# A minibinder against a Nitrospirota universal stress protein

The most distinctive residue of this site was the target's N-terminal methionine, lying near a hydrophobic helix face and a strand available for backbone pairing. The target was a universal stress protein from Nitrospirota, and the binder had 89 residues. All structures and outcomes here were model predictions, untested by experiment.

Target sequence: MTPRRILVATDFSECSNDAIESAVGLAACFSAELFLLHVFEPPFYTLEGREARIHPEVDRWVRELREKESKKLDGKVEAVKRQGVNVRPYFKEGSPLVEILKVAEEIGADLVVLGTHGRTGMDRFVMGSVAERVTRKAPCSVLIIREKHPGGG

Starting binder: SIEAGIAAFDELLGPGPYLGFSPEERRASRAERREQMREFLEGIVDKMAKELGLSDKEKEELVDELEKRVEDVPDADDPDARRRRRRRQ

A model of the two together, with the target as the first chain:
Amino acid sequence: MTPRRILVATDFSECSNDAIESAVGLAACFSAELFLLHVFEPPFYTLEGREARIHPEVDRWVRELREKESKKLDGKVEAVKRQGVNVRPYFKEGSPLVEILKVAEEIGADLVVLGTHGRTGMDRFVMGSVAERVTRKAPCSVLIIREKHPGGG
Amino acid sequence: SIEAGIAAFDELLGPGPYLGFSPEERRASRAERREQMREFLEGIVDKMAKELGLSDKEKEELVDELEKRVEDVPDADDPDARRRRRRRQ
């Protein structure tokens, strides 16, 4: 395969940072477009519970957190642009599995790049449930990157 | 050298990346899936060869070595799982 539209997802974990590095290198290697996706998961409720009543202080805190994560994504995008890669940001809200699959279809991705695990960081040698489930359901090939530089060495 | 190419690959993709094939590729033969994998690796190696000054022989050897370093993601519903088991003896 010769990827032309690469989707990489990040939750700002070290493993997802390594996945971004790999996706950037691949985009440069194949002269591909890179799509950098972050899925914001609102705390304190699921998508089924989004209509649940939220205390105003919690609602304000959630908006501030969304803004903070949006700015983190912007920072990643700017860093990637400085490396000369054609990158487009995607900021979504909801379930990572659902949103990764939807964006992959929307952009016509021919490669999805993920880290083996996310923020909760299980055993680095065990594939996380999002990565495993995306691999089974994605409309294209999926490349799963292990952590390249484990913390603390 | 081959070792320099392996080191560059590890810097690019890390040790032991997993590759899951698309639904279309999973319906294809095992030979076709291997060809897709090798085409992907050849694209990477061609870039490395230019930077590292690899010969055509070294490029081929590097692709062969890198194919071993990419792990297959298991799929319980893989239509070729039965044939793949027999092929790997």

At the outset, binder Tyr18 and Gly20 paired with target Ile144 and Val142. Binder Leu13, Phe40 and Ile44 gathered around target Leu26, while binder Gln36 and Glu39 held target Met1. Each step edited the working design, the best binder so far.

## The helix face and the Arg146 loop

The first step changed proline 23 to glutamate, arginine 26 to serine and isoleucine 44 to valine, and predicted engagement fell sharply. In the binder's third helix, the shorter Val44 kept target Phe30 but lost Leu26 and Cys29. In its second, Ser26 gave up a hydrogen bond to the target's Arg136 backbone. The starting design stayed.

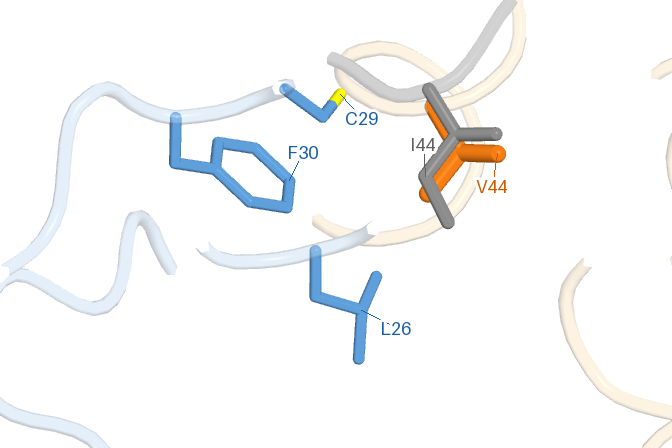
Isoleucine 44 to valine, with the old side chain gray, the new one orange, and target Leu26, Cys29 and Phe30 blue. In every panel, a dashed line is a polar contact in that particular model; some don't hold up in repeat predictions, and the text doesn't count them.

After glycine 16 to glutamate, lysine 47 to tyrosine, alanine 76 to proline and proline 79 to glutamate, predicted affinity stood above that of the working design. Binder Glu16, in a loop, added a salt bridge to the existing backbone bond with target Arg146. The ring of binder Tyr47 covered target Ala28 as well as Cys29. These gains plausibly outweighed losses at binder Leu13 and Tyr18, since the other edits made no steady contact. This became the working design.

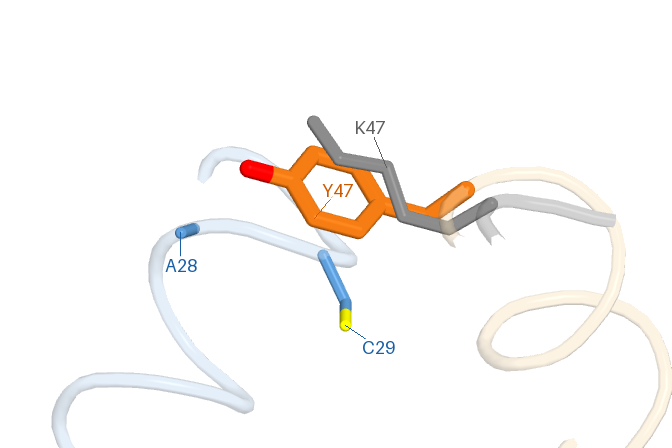
Lysine 47 to tyrosine, beside target Ala28 and Cys29.

Phenylalanine 21 to leucine, glutamate 39 to histidine and tyrosine 47 to tryptophan yielded a binder expected to grip far less firmly. Binder His39 lost the hydrogen bonds to target Met1 and Thr2. Trp47, though larger, no longer packed against target Ala28, so ring shape may matter more than area. The edits were dropped.

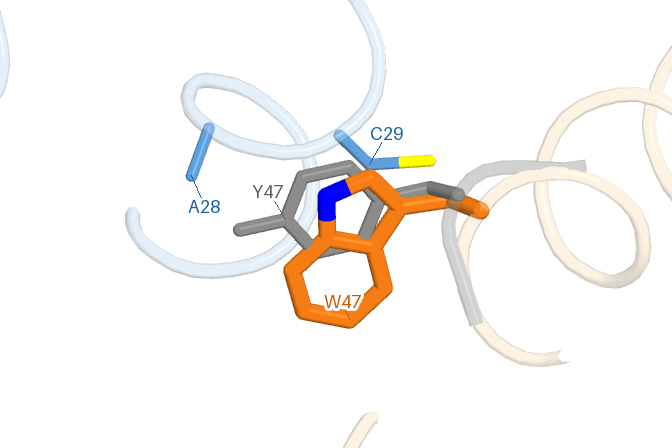
Tyrosine 47 to tryptophan, beside target Ala28 and Cys29.

Following glutamate 16 to aspartate, glutamate 25 to phenylalanine and tyrosine 47 to lysine, modelled binding was greatly reduced. Binder Asp16 kept the charge but, perhaps for lack of reach, lost both bonds to target Arg146. Binder Phe25 could not hydrogen-bond to target Ser141, and Lys47 let go of target Ala28. None was kept.

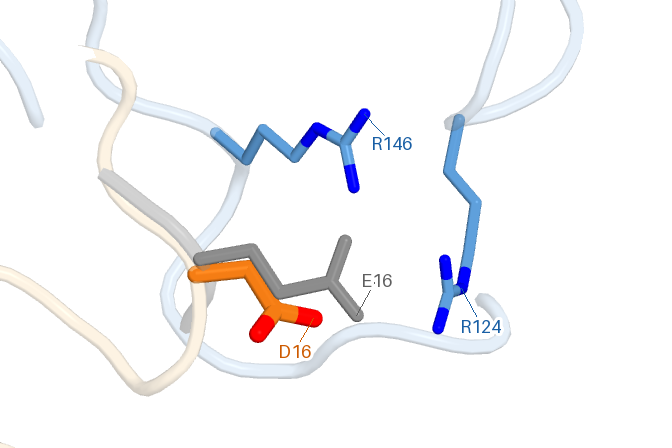
Glutamate 16 to aspartate, near target Arg124 and Arg146.

## The Met1 pocket and the paired strand

With glutamate 11 to phenylalanine, glycine 14 to glutamine and phenylalanine 40 to leucine, the variant was predicted to bind much less strongly. It had no reliable placement, so its contacts could not be read, and it was discarded. Binder Phe40 had spanned target Met1, Pro3, Leu26 and Phe30, a pocket leucine may underfill.

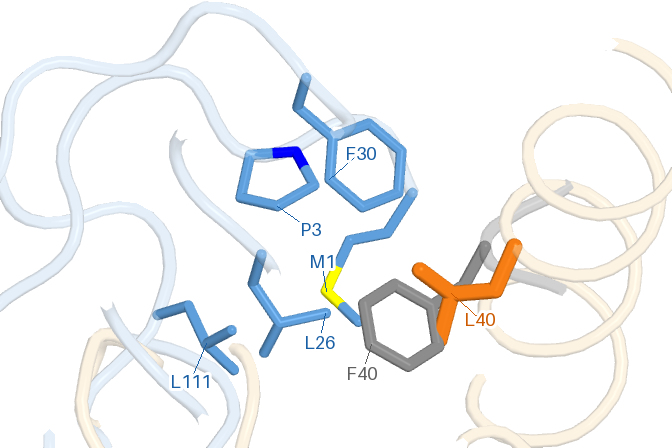
Phenylalanine 40 to leucine, overlaid on the earlier pose amid target Met1, Pro3, Leu26 and Phe30.

Once glycine 20 to proline, serine 22 to isoleucine, glutamate 25 to lysine and glycine 43 to glutamine were introduced, the binder became far weaker in prediction. Again the pose was uncertain. Proline lacks an amide hydrogen and suits strands poorly, so it may have broken the pairing with target Val142. The working design stood.

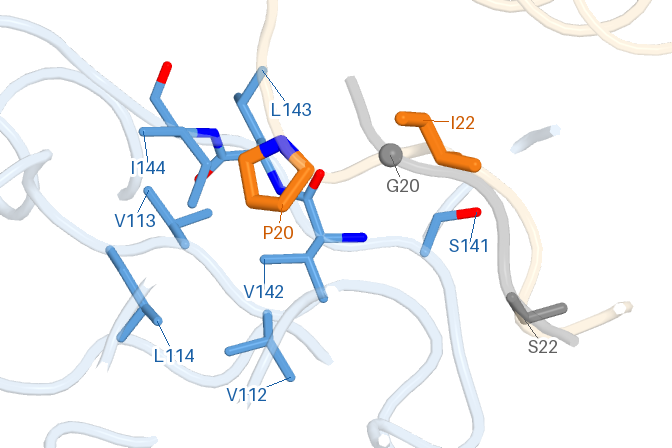
Glycine 20 to proline and serine 22 to isoleucine, overlaid on the earlier pose along target Ser141 to Ile144.

Leucine 13 to isoleucine, proline 15 to glutamate, leucine 19 to methionine and arginine 26 to serine greatly lowered computed engagement. Binder Met19 preserved the strand's packing against target Met1 and Leu143, and Ile13 traded target Ile145 for Leu143. Binder Ser26 again lost the bond to target Arg136, but Tyr18 gained contact with target Arg146, leaving so large a fall only partly explained. The variant was set aside.

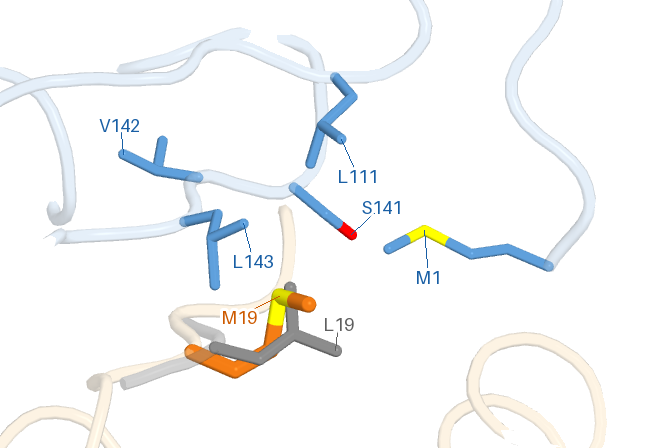
Leucine 19 to methionine, near target Met1 and Leu143.

After leucine 13 to methionine, glycine 20 to proline, phenylalanine 40 to isoleucine and proline 76 to glutamine, expected affinity lay far below the working design's. No dependable pose emerged. The strand proline and the missing ring at binder position 40 were both suspects, and nothing carried forward.

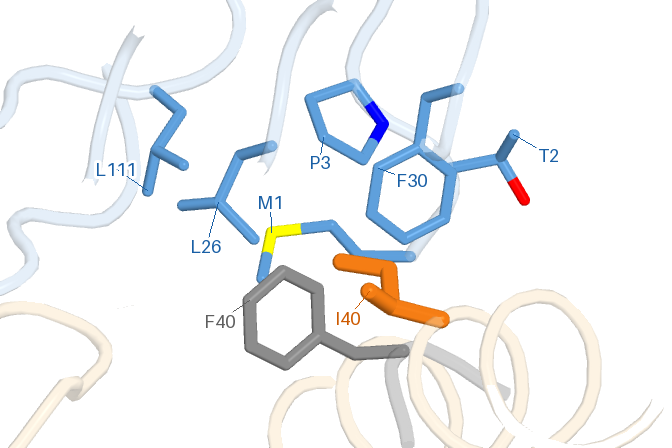
Phenylalanine 40 to isoleucine, overlaid on the earlier pose amid target Met1, Pro3, Leu26 and Phe30.

Leucine 13 to glutamate, glutamate 16 to tyrosine and phenylalanine 40 to leucine gave a much looser predicted grip. The binder could not be placed with confidence and was dropped. Presumably, a charge suited the hydrophobic patch at target Leu26 and Ile145 poorly, and tyrosine could not replace the salt bridge to target Arg146.

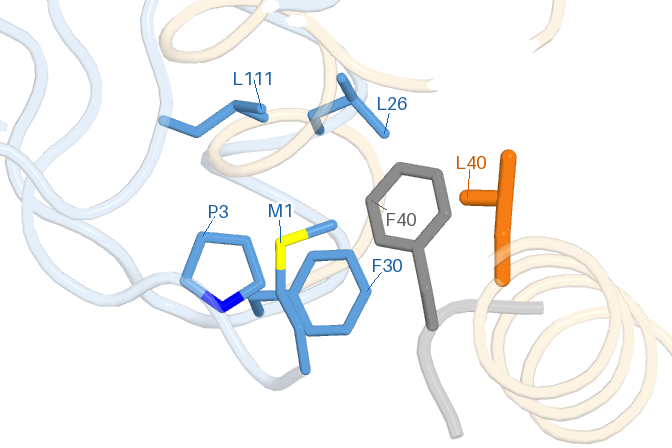
Phenylalanine 40 to leucine, superposed on the earlier pose by target Met1, Pro3, Leu26 and Phe30.

## Around Thr135 and Glu132

Following glycine 20 to valine, glutamate 71 to alanine and aspartate 77 to asparagine, predicted binding was enhanced. Binder Val20, whose branched side chain suits strands, kept the pairing with target Val142 and added packing against Thr135. Binder Asn77 replaced a negative charge near target Glu132 and packed against it, probably relieving repulsion. Position 71 had no steady contact before or after this step. Binder Pro23 and Arg82 also reached target Pro139 and Phe125, respectively. Credit could not be divided, and all three edits entered the working design.

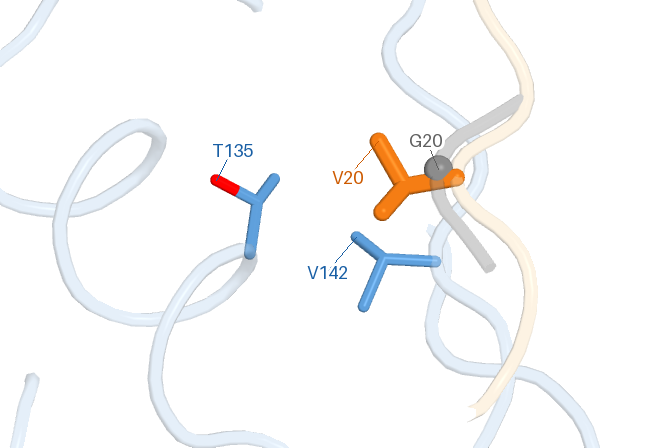
Glycine 20 to valine, with target Thr135 and Val142.

## The helix face and the N-terminus

The variant carrying leucine 12 to isoleucine, phenylalanine 21 to tyrosine, tyrosine 47 to valine and arginine 85 to methionine was predicted to bind less strongly. Binder Ile12 preserved leucine's contacts, but neighboring Leu13 lost target Ile145, and the small Val47 missed target Ala28. Thinner hydrophobic coverage may explain the decline. These edits were left behind.

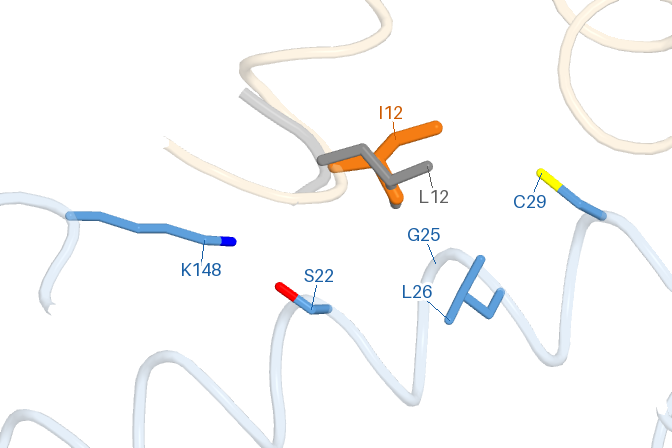
Leucine 12 to isoleucine, near target Ser22, Gly25 and Lys148.

With glutamate 25 to aspartate, glutamate 39 to serine and arginine 85 to glutamine introduced, the modelled binder was neither appreciably tighter nor weaker. Binder Asp25 lost the hydrogen bond to target Ser141. Binder Ser39 kept its bond to the target's Met1 backbone but lost the packing there and the bond to Thr2. The lost contacts therefore looked dispensable, and probably did not alone explain earlier falls. The working design was retained.

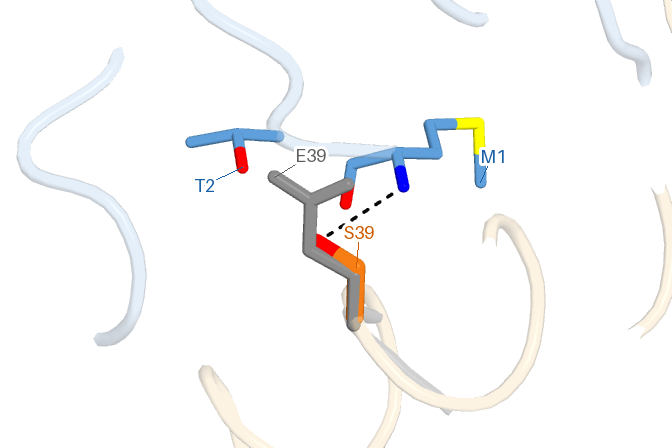
Glutamate 39 to serine, beside target Met1 and Thr2.

Leucine 12 to tyrosine, phenylalanine 21 to glutamate, phenylalanine 40 to methionine and tyrosine 47 to phenylalanine cut predicted engagement steeply. Without a trustworthy pose, I could only suspect that binder Tyr12 crowded target Gly25, or that flexible Met40 replaced the ring poorly. None was adopted.

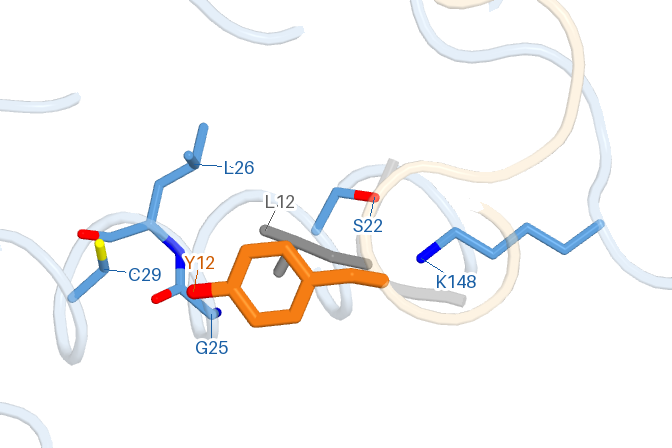
Leucine 12 to tyrosine, overlaid on the earlier pose near target Ser22, Gly25 and Lys148.

After glutamate 39 to tyrosine, phenylalanine 40 to leucine and isoleucine 44 to phenylalanine, computed affinity stood far lower. Binder Leu40 only grazed its pocket, and Phe44 held target Cys29 but lost Leu26 and Phe30. Binder Leu19, Gln36 and position 39 all lost contacts with target Met1. Moving the ring one helical turn apparently did not compensate, and the variant was dropped.

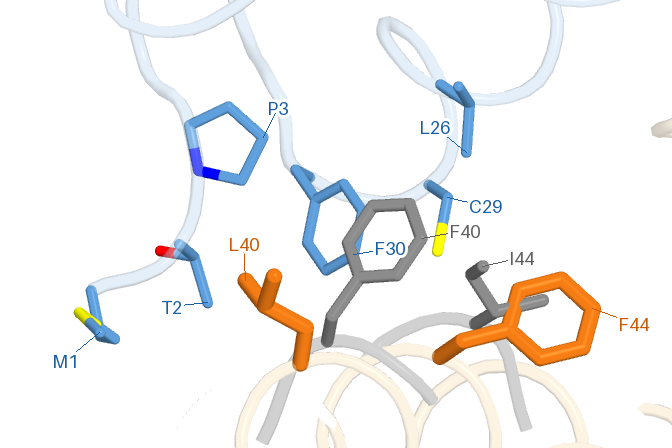
Phenylalanine 40 to leucine and isoleucine 44 to phenylalanine, facing target Met1, Pro3, Leu26, Cys29 and Phe30.

Leucine 13 to asparagine, phenylalanine 21 to tyrosine and isoleucine 44 to valine produced a binder expected to hold far less firmly. Polar Asn13 merely brushed target Leu26 and Ile145, while Val44 again kept only target Phe30. Target Leu26 thus lost cover from both binder helices, a likely cause. The working design was unchanged.

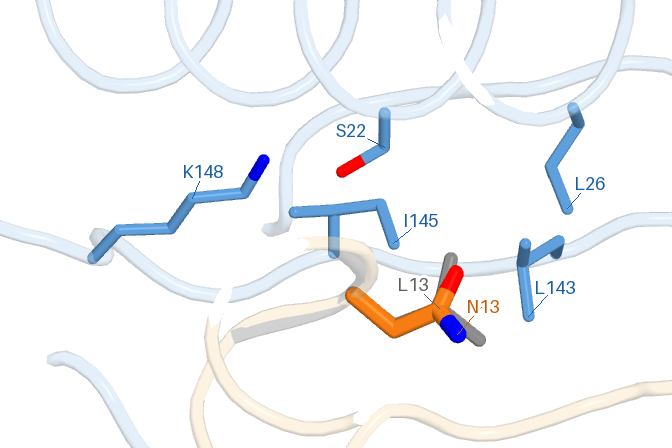
Leucine 13 to asparagine, near target Leu26, Leu143 and Ile145.

## What the target wants

The best design came from the tenth step and combined Glu16, Val20, Tyr47, Ala71, Pro76, Asn77 and Glu79. It was predicted to bind better than the start, with a confidently modelled interface.

Final binder: SIEAGIAAFDELLGPEPYLVFSPEERRASRAERREQMREFLEGIVDYMAKELGLSDKEKEELVDELEKRVADVPDPNDEDARRRRRRRQ

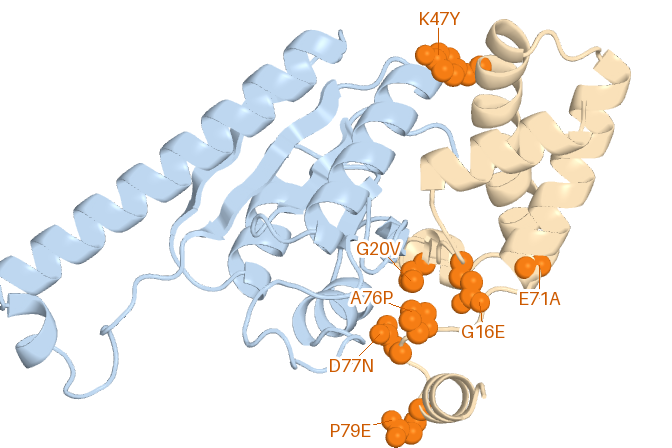
The final complex, with the target pale blue, the binder pale orange and side chains differing from the start as orange spheres.

No edit was tried alone, so this advice is inferred. The predictions favored a hydrophobic core of binder Leu13, Phe40 and Ile44 around target Leu26, with Tyr47 covering target Ala28 and Cys29. They favored backbone pairing through binder Tyr18 and Val20, with the valine reaching target Thr135. They also favored a long acidic side chain at binder position 16 for target Arg146, and a neutral one at 77 beside target Glu132. Binder positions 25 and 39 tolerated short polar residues.

The predictions disfavored variants with proline at binder position 20, polar residues at 13, serine at 26, valine or phenylalanine at 44, or no aromatic ring at 40.